Target, an acylphosphatase from an unclassified Candidatus Omnitrophota bacterium: MRCLHIYFSGRVQGVGFRYTSRYLASKYNLSGWVKNLPDGRVELLIQGEEKVIEDFLRDLNEEFKGYIMDTQIENVSIDKSLNGFYIKF

Starting binder, a nanobody: QVQLVESGGGLVQAGGSLRLSCAASGRTSRIYYTAWFRQAPGKEREFVAAVSSDGDTYYADSVKGRFTISRDNAKNTVFLQMNSLKPEDTAVYYCAAKKLILRSSTPSNYEYWGQGTQVTVSS

In silico complex, binder last:
């Protein structure tokens, strides 16, 4: 069980990134949230089994190959209160 | 469990070329990105270039068009061809590797590091 906090840079807003993130997180039964930031980045919190998170990130990266220019990734504490995955405003 | 060893550093005149190598050994099958970072005296490590196991490459703006990263999967070796070298390219160059498939120019996202090789570009 892991929780990753990820910032995505590039052409990541206005391209369906948040909707795709929610779809994939639901497909893999992962919890967390995704949010557009005022500076043009997308912020993602994703929680679940490490291998399942890796599969989620693989699919997300493949969908937006060429749009994601950089990321910043942090391991953070597990949040047991997370239930499902949602778009956060 | 992964060891990275850099080679190919040295002294070169401005406008010259060098080719750095990074040989990986150990449990390398999970490594997705291998990257070069560099650190000049008194500065933070900065991203130079990266290549993925399936051939995705990306570069810092400061080296685009001058440096080329490539890989030889058969030898678990990644190369940095550095052309049109400038004095500001002078630094210790580090090879780094990570498992996660996301592009990252952030040093803390890389799990494995070599010991570095010095590149000095004289005017």
């Amino acid at each position: 069980m892991r929780c990753l906090h990820i910032y995505f840079s590039g052409r990541v807003q206005g391209v369906g990134f948040r909707y795709t993130s929610r779809y994939l997180a639901s497909k893999y039964n992962l919890s967390g949230w995704v949010k557009n930031l005022p500076d043009g980045r997308v912020e993602l919190l994703i929680q679940g089994e490490e291998k399942v998170i890796e599969d989620f990130l693989r699919d997300l990266n493949e969908e937006f190959k060429g749009y994601i220019m950089d990321t910043q990734i942090e391991n953070v504490s597990i949040d047991k209160s997370l239930n499902g995955f949602y778009i956060k405003f | 469990q992964v060891q990275l060893v850099e080679s190919g550093g040295g002294l070169v005149q401005a406008g010259g070329s060098l080719r750095l190598s990074c040989a990986a050994s150990g449990r390398t099958s999970r490594i997705y990105y291998t990257a070069w970072f560099r650190q000049a005296p008194g500065k933070e490590r900065e991203f130079v270039a990266a290549v993925s196991s399936d051939g995705d490459t990306y570069y810092a703006d400061s080296v685009k068009g001058r440096f080329t990263i490539s890989r030889d999967n058969a030898k678990n070796t990644v190369f940095l061809q550095m052309n049109s070298l400038k004095p500001e390219d002078t630094a210790v160059y580090y090879c780094a590797a990570k498992k996660l498939i996301l592009r990252s120019s952030t040093p803390s996202n890389y799990e494995y590091w070599g010991q570095g090789t010095q590149v000095t570009v004289s005017s």

The site spans a target helix (Glu54 to Glu62), a loop (Lys65, Ile68) and a strand (Met69 to Ile73), with Ile6 and Phe8 nearby. The binder engages it mainly through CDR3. Numbering runs sequentially along each chain, without antibody conventions. All structures and binding effects here are predictions, not measurements. Each variant mutates the parent sequence, meaning the best binder so far.

## Variant 1

We mutate threonine 28 to proline and asparagine 109 to aspartate. Thr28, in CDR1, has no stable contact; Asn109, in CDR3, lies against the target's Ile73 and hydrogen-bonds to its backbone. Together these yield a much looser predicted binder, with no reliable pose. Either mutation could be responsible.

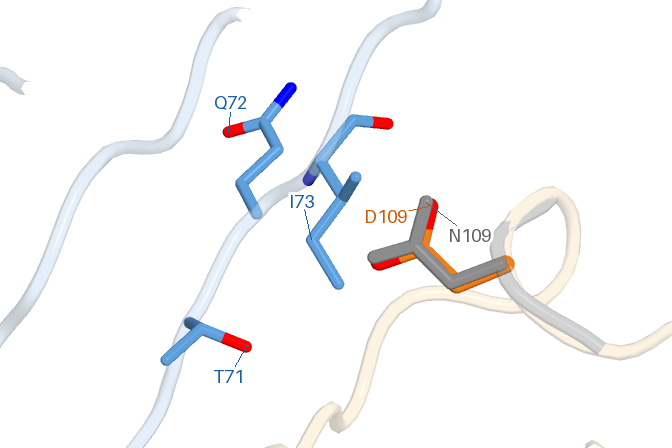
Asparagine 109 to aspartate near target Thr71 to Ile73, with the old side chain gray, the new orange and target residues blue. Only one of the repeated predictions is pictured each time, with dashes for its possible hydrogen bonds; the description keeps to bonds found in a majority of the models.

## Variant 2

Next come isoleucine 101 to methionine and serine 104 to tyrosine, both in CDR3. Ile101 rests on the target's Leu57, Arg58 and Asn61; Ser104 hydrogen-bonds to the target's Thr71 backbone. We'd expect binding far weaker than the parent's. The complex becomes uncertain, perhaps through crowding, though we cannot separate the mutations.

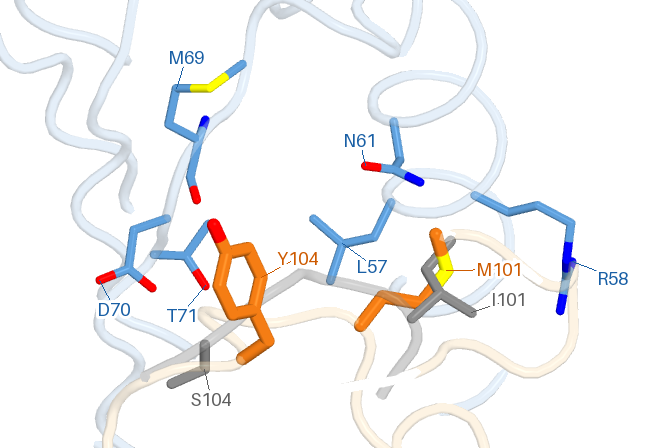
Isoleucine 101 to methionine and serine 104 to tyrosine, overlaid on the parent pose near target Leu57 and Thr71.

## Variant 3

We change arginine 103 to serine, where the CDR3 backbone hydrogen-bonds with the target's Thr71. Predicted affinity stands far below the parent's, and no dependable pose emerges. Serine has the same backbone groups, so the side chain probably matters too, perhaps through its nonpolar stem.

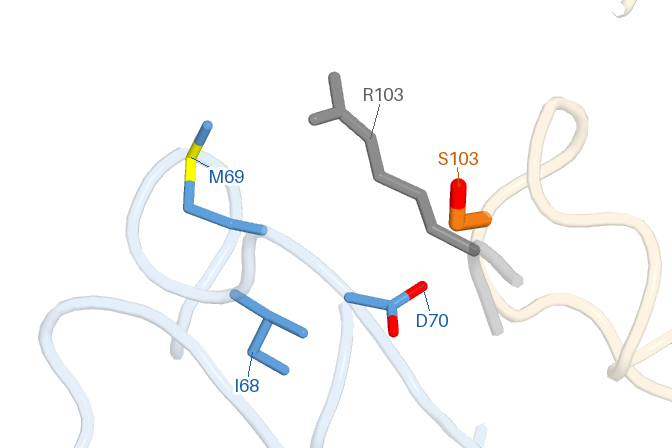
Arginine 103 to serine near target Ile68, Met69 and Asp70.

## Variant 4

Isoleucine 101 to glycine removes the side chain resting on the target's Leu57, Arg58 and Asn61. This variant may well bind much less tightly. Its placement is unresolved; glycine plausibly sacrifices both helix packing and loop rigidity.

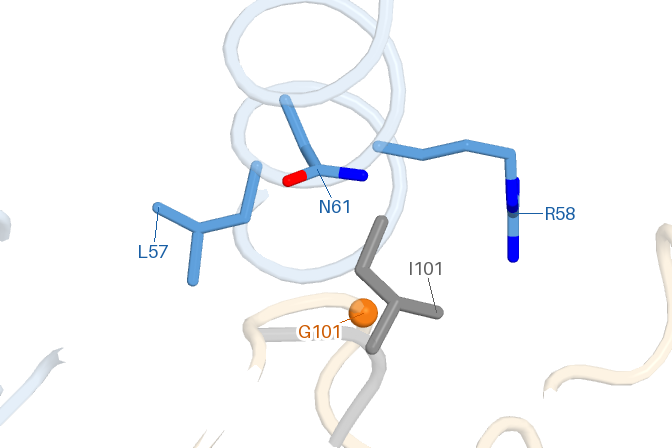
Isoleucine 101 to glycine near target Leu57, Arg58 and Asn61.

## Variant 5

Leucine 100 to alanine shortens a CDR3 residue touching the target's Leu57 and Ile73. In the model, this appears to compromise binding severely, leaving no trustworthy pose. A methyl group probably cannot reach these hydrophobic partners.

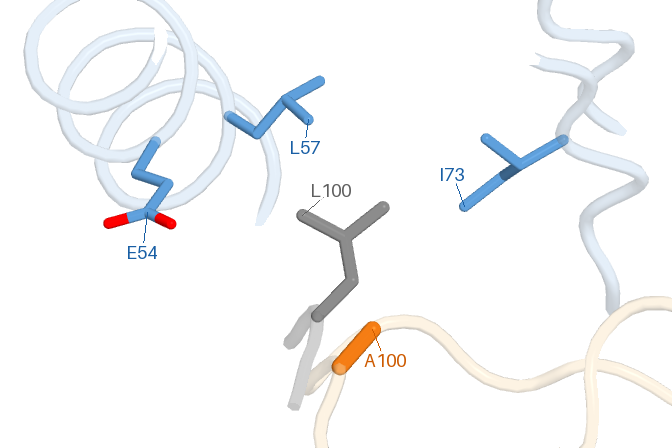
Leucine 100 to alanine near target Glu54, Leu57 and Ile73.

## Variant 6

We pair serine 105 to threonine with threonine 106 to aspartate in CDR3. Ser105 hydrogen-bonds to the target's Asp70 through side chain and backbone; Thr106 grazes the target's Thr71 and Gln72. The pair yields a much looser predicted binder, without a convincing pose. Negative charge near Asp70 is one suspect, the added methyl another.

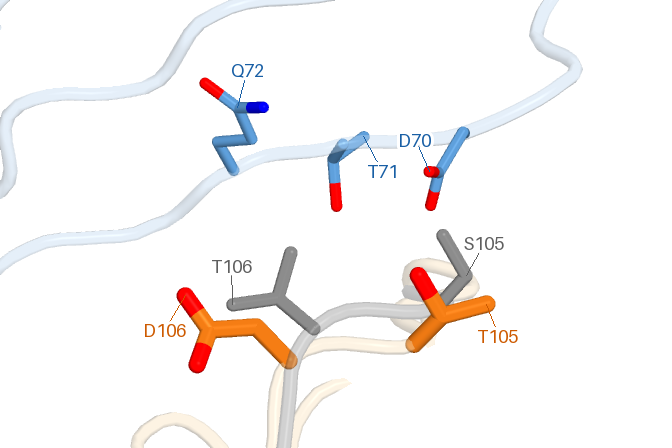
Serine 105 to threonine and threonine 106 to aspartate near target Asp70 to Gln72.

## Variant 7

Tyrosine 32 to arginine alters a CDR1 residue with no persistent target contact. We'd expect stronger binding than the parent's. Arg32 makes no lasting contact either, and binder Ile101 loses its packing on the target's Asn61, so the contacts do not explain the gain. This becomes the parent sequence.

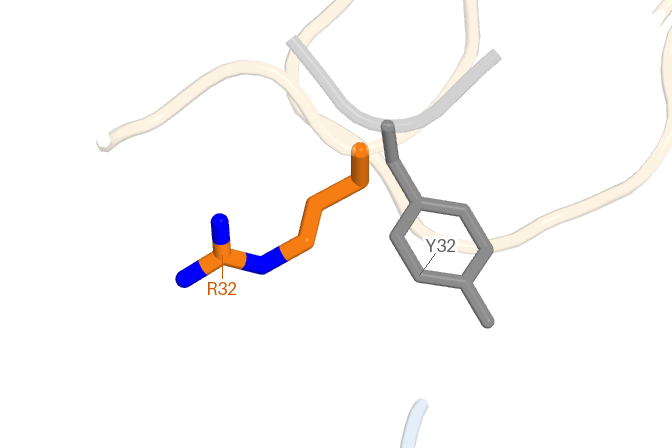
Tyrosine 32 to arginine, with no target residue close enough to draw.

## Variant 8

We mutate threonine 106 to phenylalanine, where the parent only brushes the target's Gln72. Predicted affinity stands above the parent's. Phe106 lies across the target's Thr71 and Gln72, and binder Ile101 regains its contact with the target's Asn61. The broad ring probably covers strand surface that threonine leaves exposed. We carry it forward.

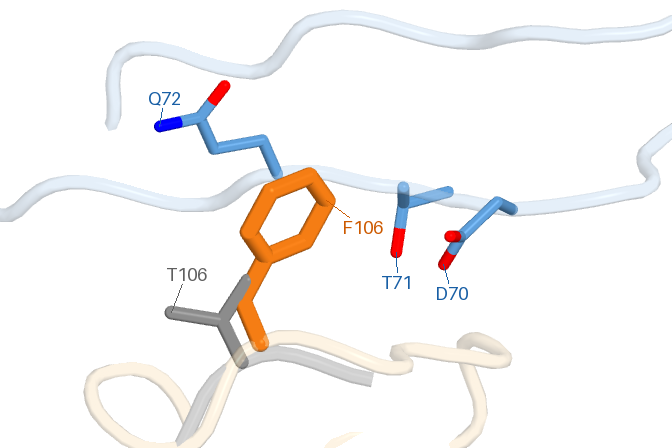
Threonine 106 to phenylalanine near target Asp70 to Gln72.

## Variant 9

Asparagine 109 to lysine replaces the amide that packs and hydrogen-bonds at the target's Ile73. This variant may well bind far less tightly, and its pose is unreliable. A long, charged side chain may fit poorly beside the strand.

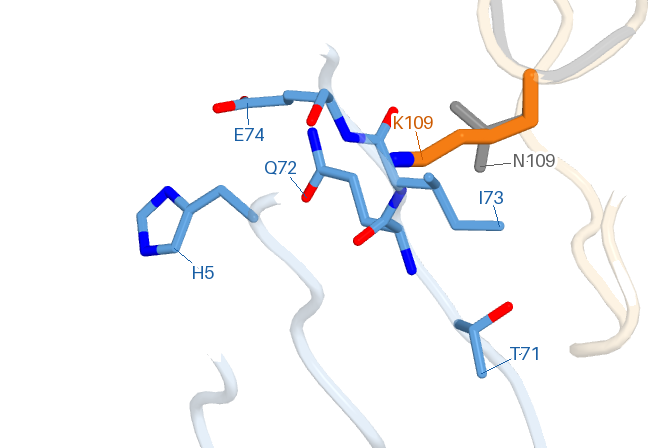
Asparagine 109 to lysine, overlaid on the parent pose near target Thr71 to Glu74.

## Variant 10

Phenylalanine 106 to leucine replaces the ring lying on the target's Thr71 and Gln72. Computationally, this appears to weaken binding. Leu106 keeps only the Gln72 contact, suggesting that breadth matters as well as hydrophobicity.

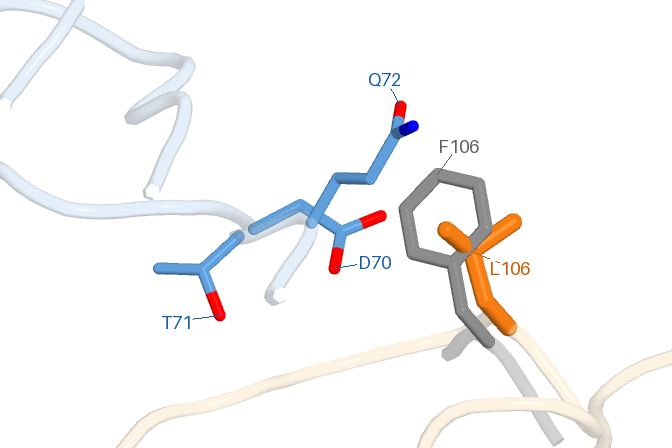
Phenylalanine 106 to leucine near target Asp70 to Gln72.

## Variant 11

Serine 104 to asparagine exchanges the hydroxyl bonded to the target's Thr71 backbone for an amide. This yields a much looser predicted binder, with no settled pose. Asparagine can also donate hydrogen bonds, so size or geometry is the likely problem, as it may be for tyrosine here.

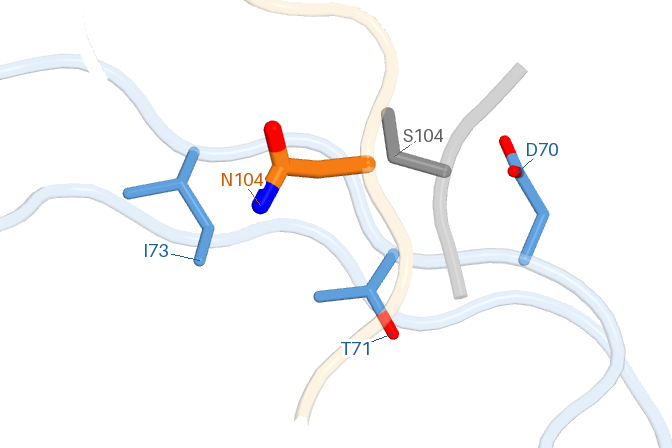
Serine 104 to asparagine near target Asp70, Thr71 and Ile73.

## Variant 12

Asparagine 109 to leucine makes the residue that hydrogen-bonds to the target's Ile73 nonpolar. We'd expect far weaker binding, and the complex is poorly defined. Like lysine, leucine may be too bulky, and it would leave nonpolar atoms facing a polar backbone.

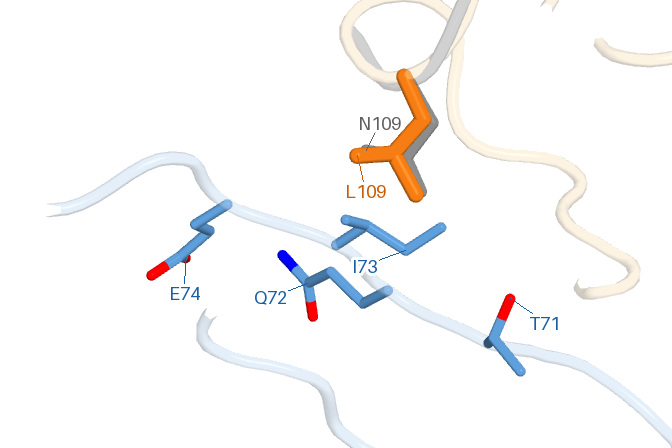
Asparagine 109 to leucine, overlaid on the parent pose near target Thr71 to Glu74.

## Variant 13

We change arginine 30 to asparagine in CDR1, where the parent forms a salt bridge with the target's Glu54. Predicted affinity stands roughly level with the parent's. Asn30 has no stable contact, and binder Ile101 slips off the target's Asn61. The bridge apparently adds little, as is common for exposed ion pairs. The parent stays.

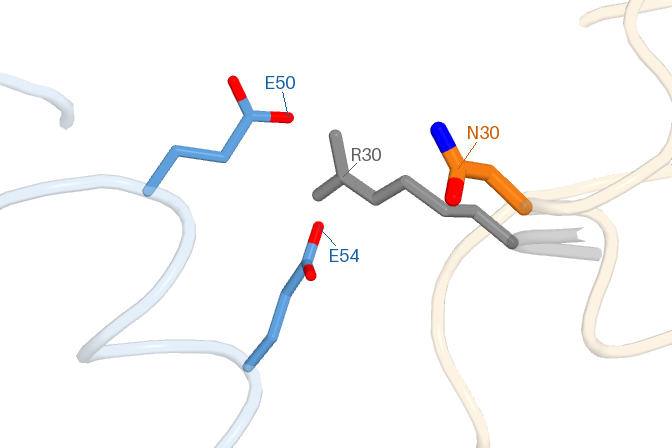
Arginine 30 to asparagine near target Glu50 and Glu54.

## Variant 14

Phenylalanine 106 to aspartate puts a carboxylate where the ring covers the target's Thr71 and Gln72. The variant may well bind much less tightly, and it lacks a credible pose. Lost packing and repulsion from the target's Asp70 could both contribute, consistent with variant 6.

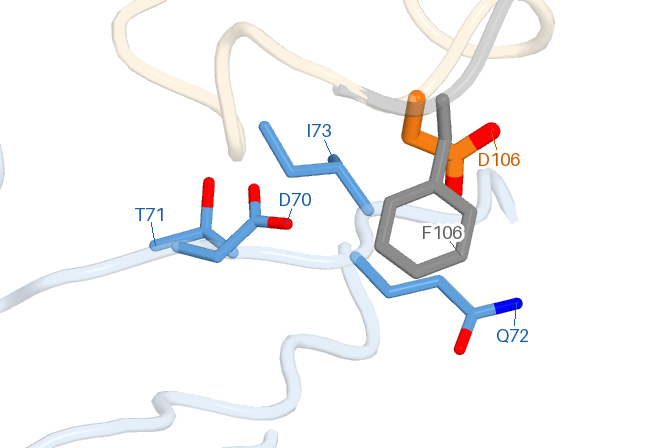
Phenylalanine 106 to aspartate, overlaid on the parent pose near target Asp70 to Ile73.

## Variant 15

Leucine 102 to threonine alters the CDR3 residue nestled among the target's Phe8, Leu57, Asn61, Thr71 and Ile73. In the model, this appears to compromise binding badly. Thr102 reaches only Thr71, although binder Phe106 gains contact with the target's Asp70. A short, polar side chain probably leaves this largely hydrophobic pocket unfilled.

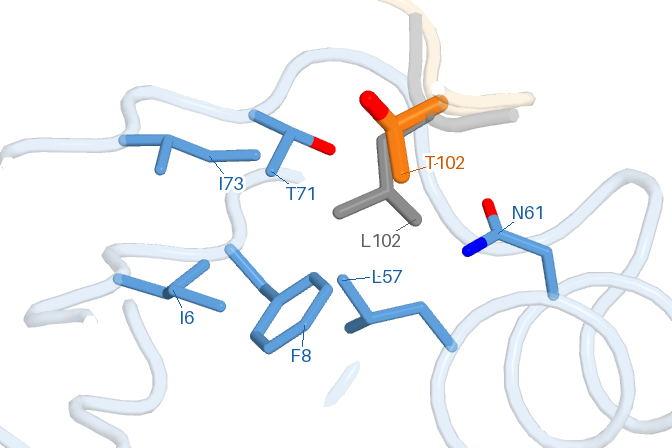
Leucine 102 to threonine among target Ile6, Phe8, Leu57, Asn61, Thr71 and Ile73.

## Variant 16

We combine arginine 103 to isoleucine with serine 108 to glutamate in CDR3. Arg103 now touches the target's Met69 besides its backbone bonds to Thr71; Ser108 has no regular partner. The pair yields a tighter predicted binder.

Ile103 keeps those bonds and packs on the target's Ile68, Met69 and Asp70, while Glu108 just grazes the target's Gln72. Binder Asp56 gains packing and a salt bridge with the target's Lys65, and binder Phe106 reaches Asp70. A branched, hydrophobic side chain should suit strand pairing, but neither mutation is tested alone. Both enter the parent sequence.

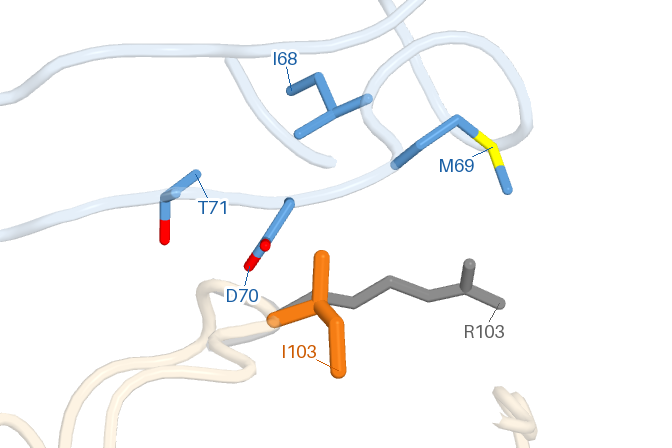
Arginine 103 to isoleucine near target Ile68 to Thr71.

## Variant 17

Next are leucine 100 to phenylalanine and serine 105 to aspartate. Leu100 contacts the target's Ile73, and Ser105 hydrogen-bonds to the target's Asp70. We'd expect much weaker binding, and no clear pose results. The ring may crowd its site or the carboxylates may repel; we cannot tell which.

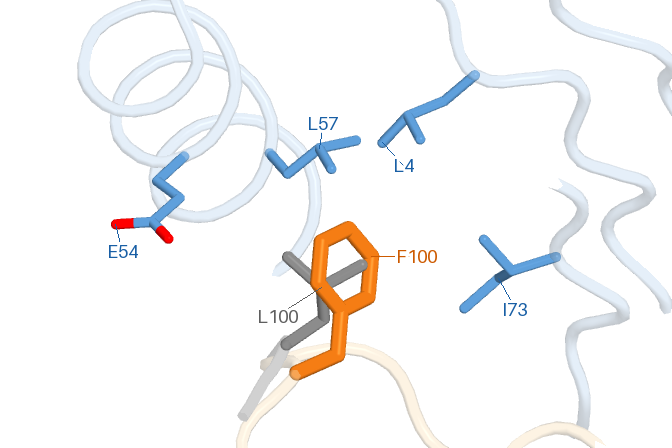
Leucine 100 to phenylalanine near target Leu4, Glu54, Leu57 and Ile73.

## Variant 18

Isoleucine 103 to valine trims one carbon from the side chain on the target's Ile68, Met69 and Asp70. Predicted affinity stands about level with the parent's. Val103 loses Ile68 but keeps the other contacts and the backbone bonds to the target's Thr71. Unlike serine, it seems to supply enough nonpolar bulk. We retain isoleucine.

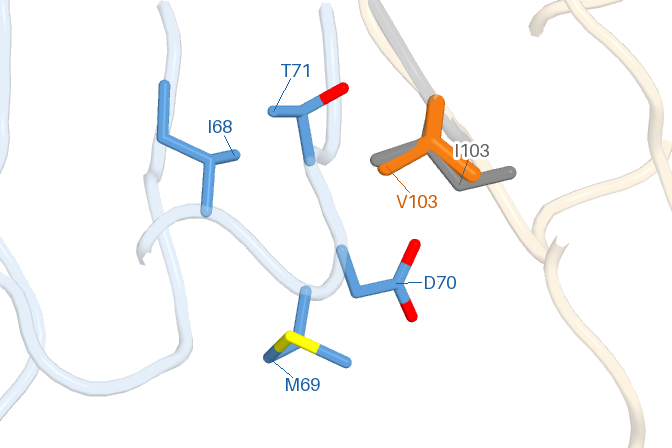
Isoleucine 103 to valine near target Ile68 to Thr71.

## Variant 19

Asparagine 109 to glycine deletes the side chain that packs and hydrogen-bonds at the target's Ile73. This variant may well bind about as tightly as the parent. Gly109 hardly touches Ile73. Binder Lys99 gains a salt bridge with the target's Glu50, while binder Asp56 and Ile103 stop packing on the target's Lys65 and Asp70, respectively. The hydrogen bond seems dispensable in this parent, so lysine and leucine may suffer mainly from poor fit. Asn109 stays.

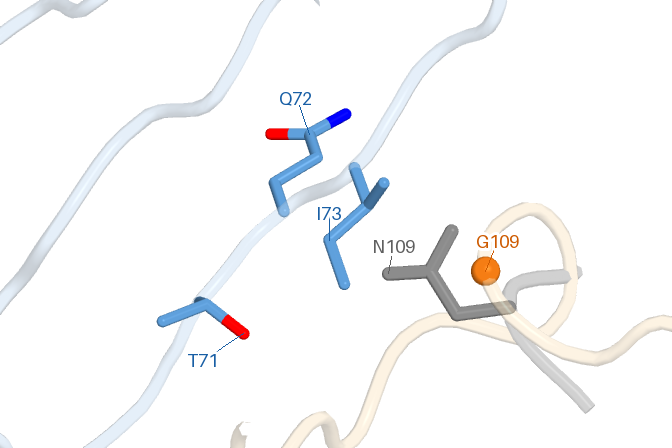
Asparagine 109 to glycine near target Thr71 to Ile73.

## The resulting design

The best design is variant 16, predicted to bind far better than the start, with a confidently modelled interface. It carries tyrosine 32 to arginine, arginine 103 to isoleucine, threonine 106 to phenylalanine and serine 108 to glutamate.

Final sequence: QVQLVESGGGLVQAGGSLRLSCAASGRTSRIRYTAWFRQAPGKEREFVAAVSSDGDTYYADSVKGRFTISRDNAKNTVFLQMNSLKPEDTAVYYCAAKKLILISSFPENYEYWGQGTQVTVSS

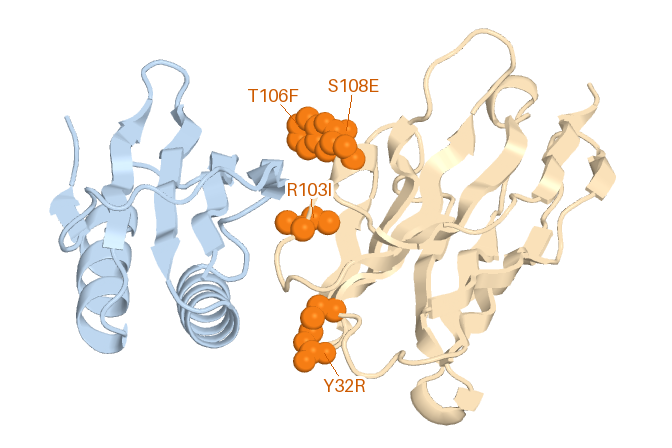
The whole final complex, target pale blue and binder pale orange, with mutated side chains as orange spheres.

The predictions favor a hydrophobic CDR3 anchor: binder Leu100 on the target's Ile73, Ile101 against the helix, and Leu102 in the pocket formed by the target's Ile6, Phe8, Leu57, Thr71 and Ile73. Along the target strand, they favor isoleucine or valine at binder position 103, backbone-paired with Thr71, small hydrogen-bonding serines at 104 and 105, and a broad aromatic ring at 106. Position 109 accepts asparagine or glycine.

Outside CDR3, the model prefers Arg32 for unexplained reasons and is indifferent to the binder's Arg30 salt bridge. Two like-charge pairs remain: binder Arg32 near target Arg58, and binder Asp54 near target Glu62. Above all, the predictions argue against shrinking the anchor residues, enlarging 104 or 109, and placing negative charge beside the target's Asp70.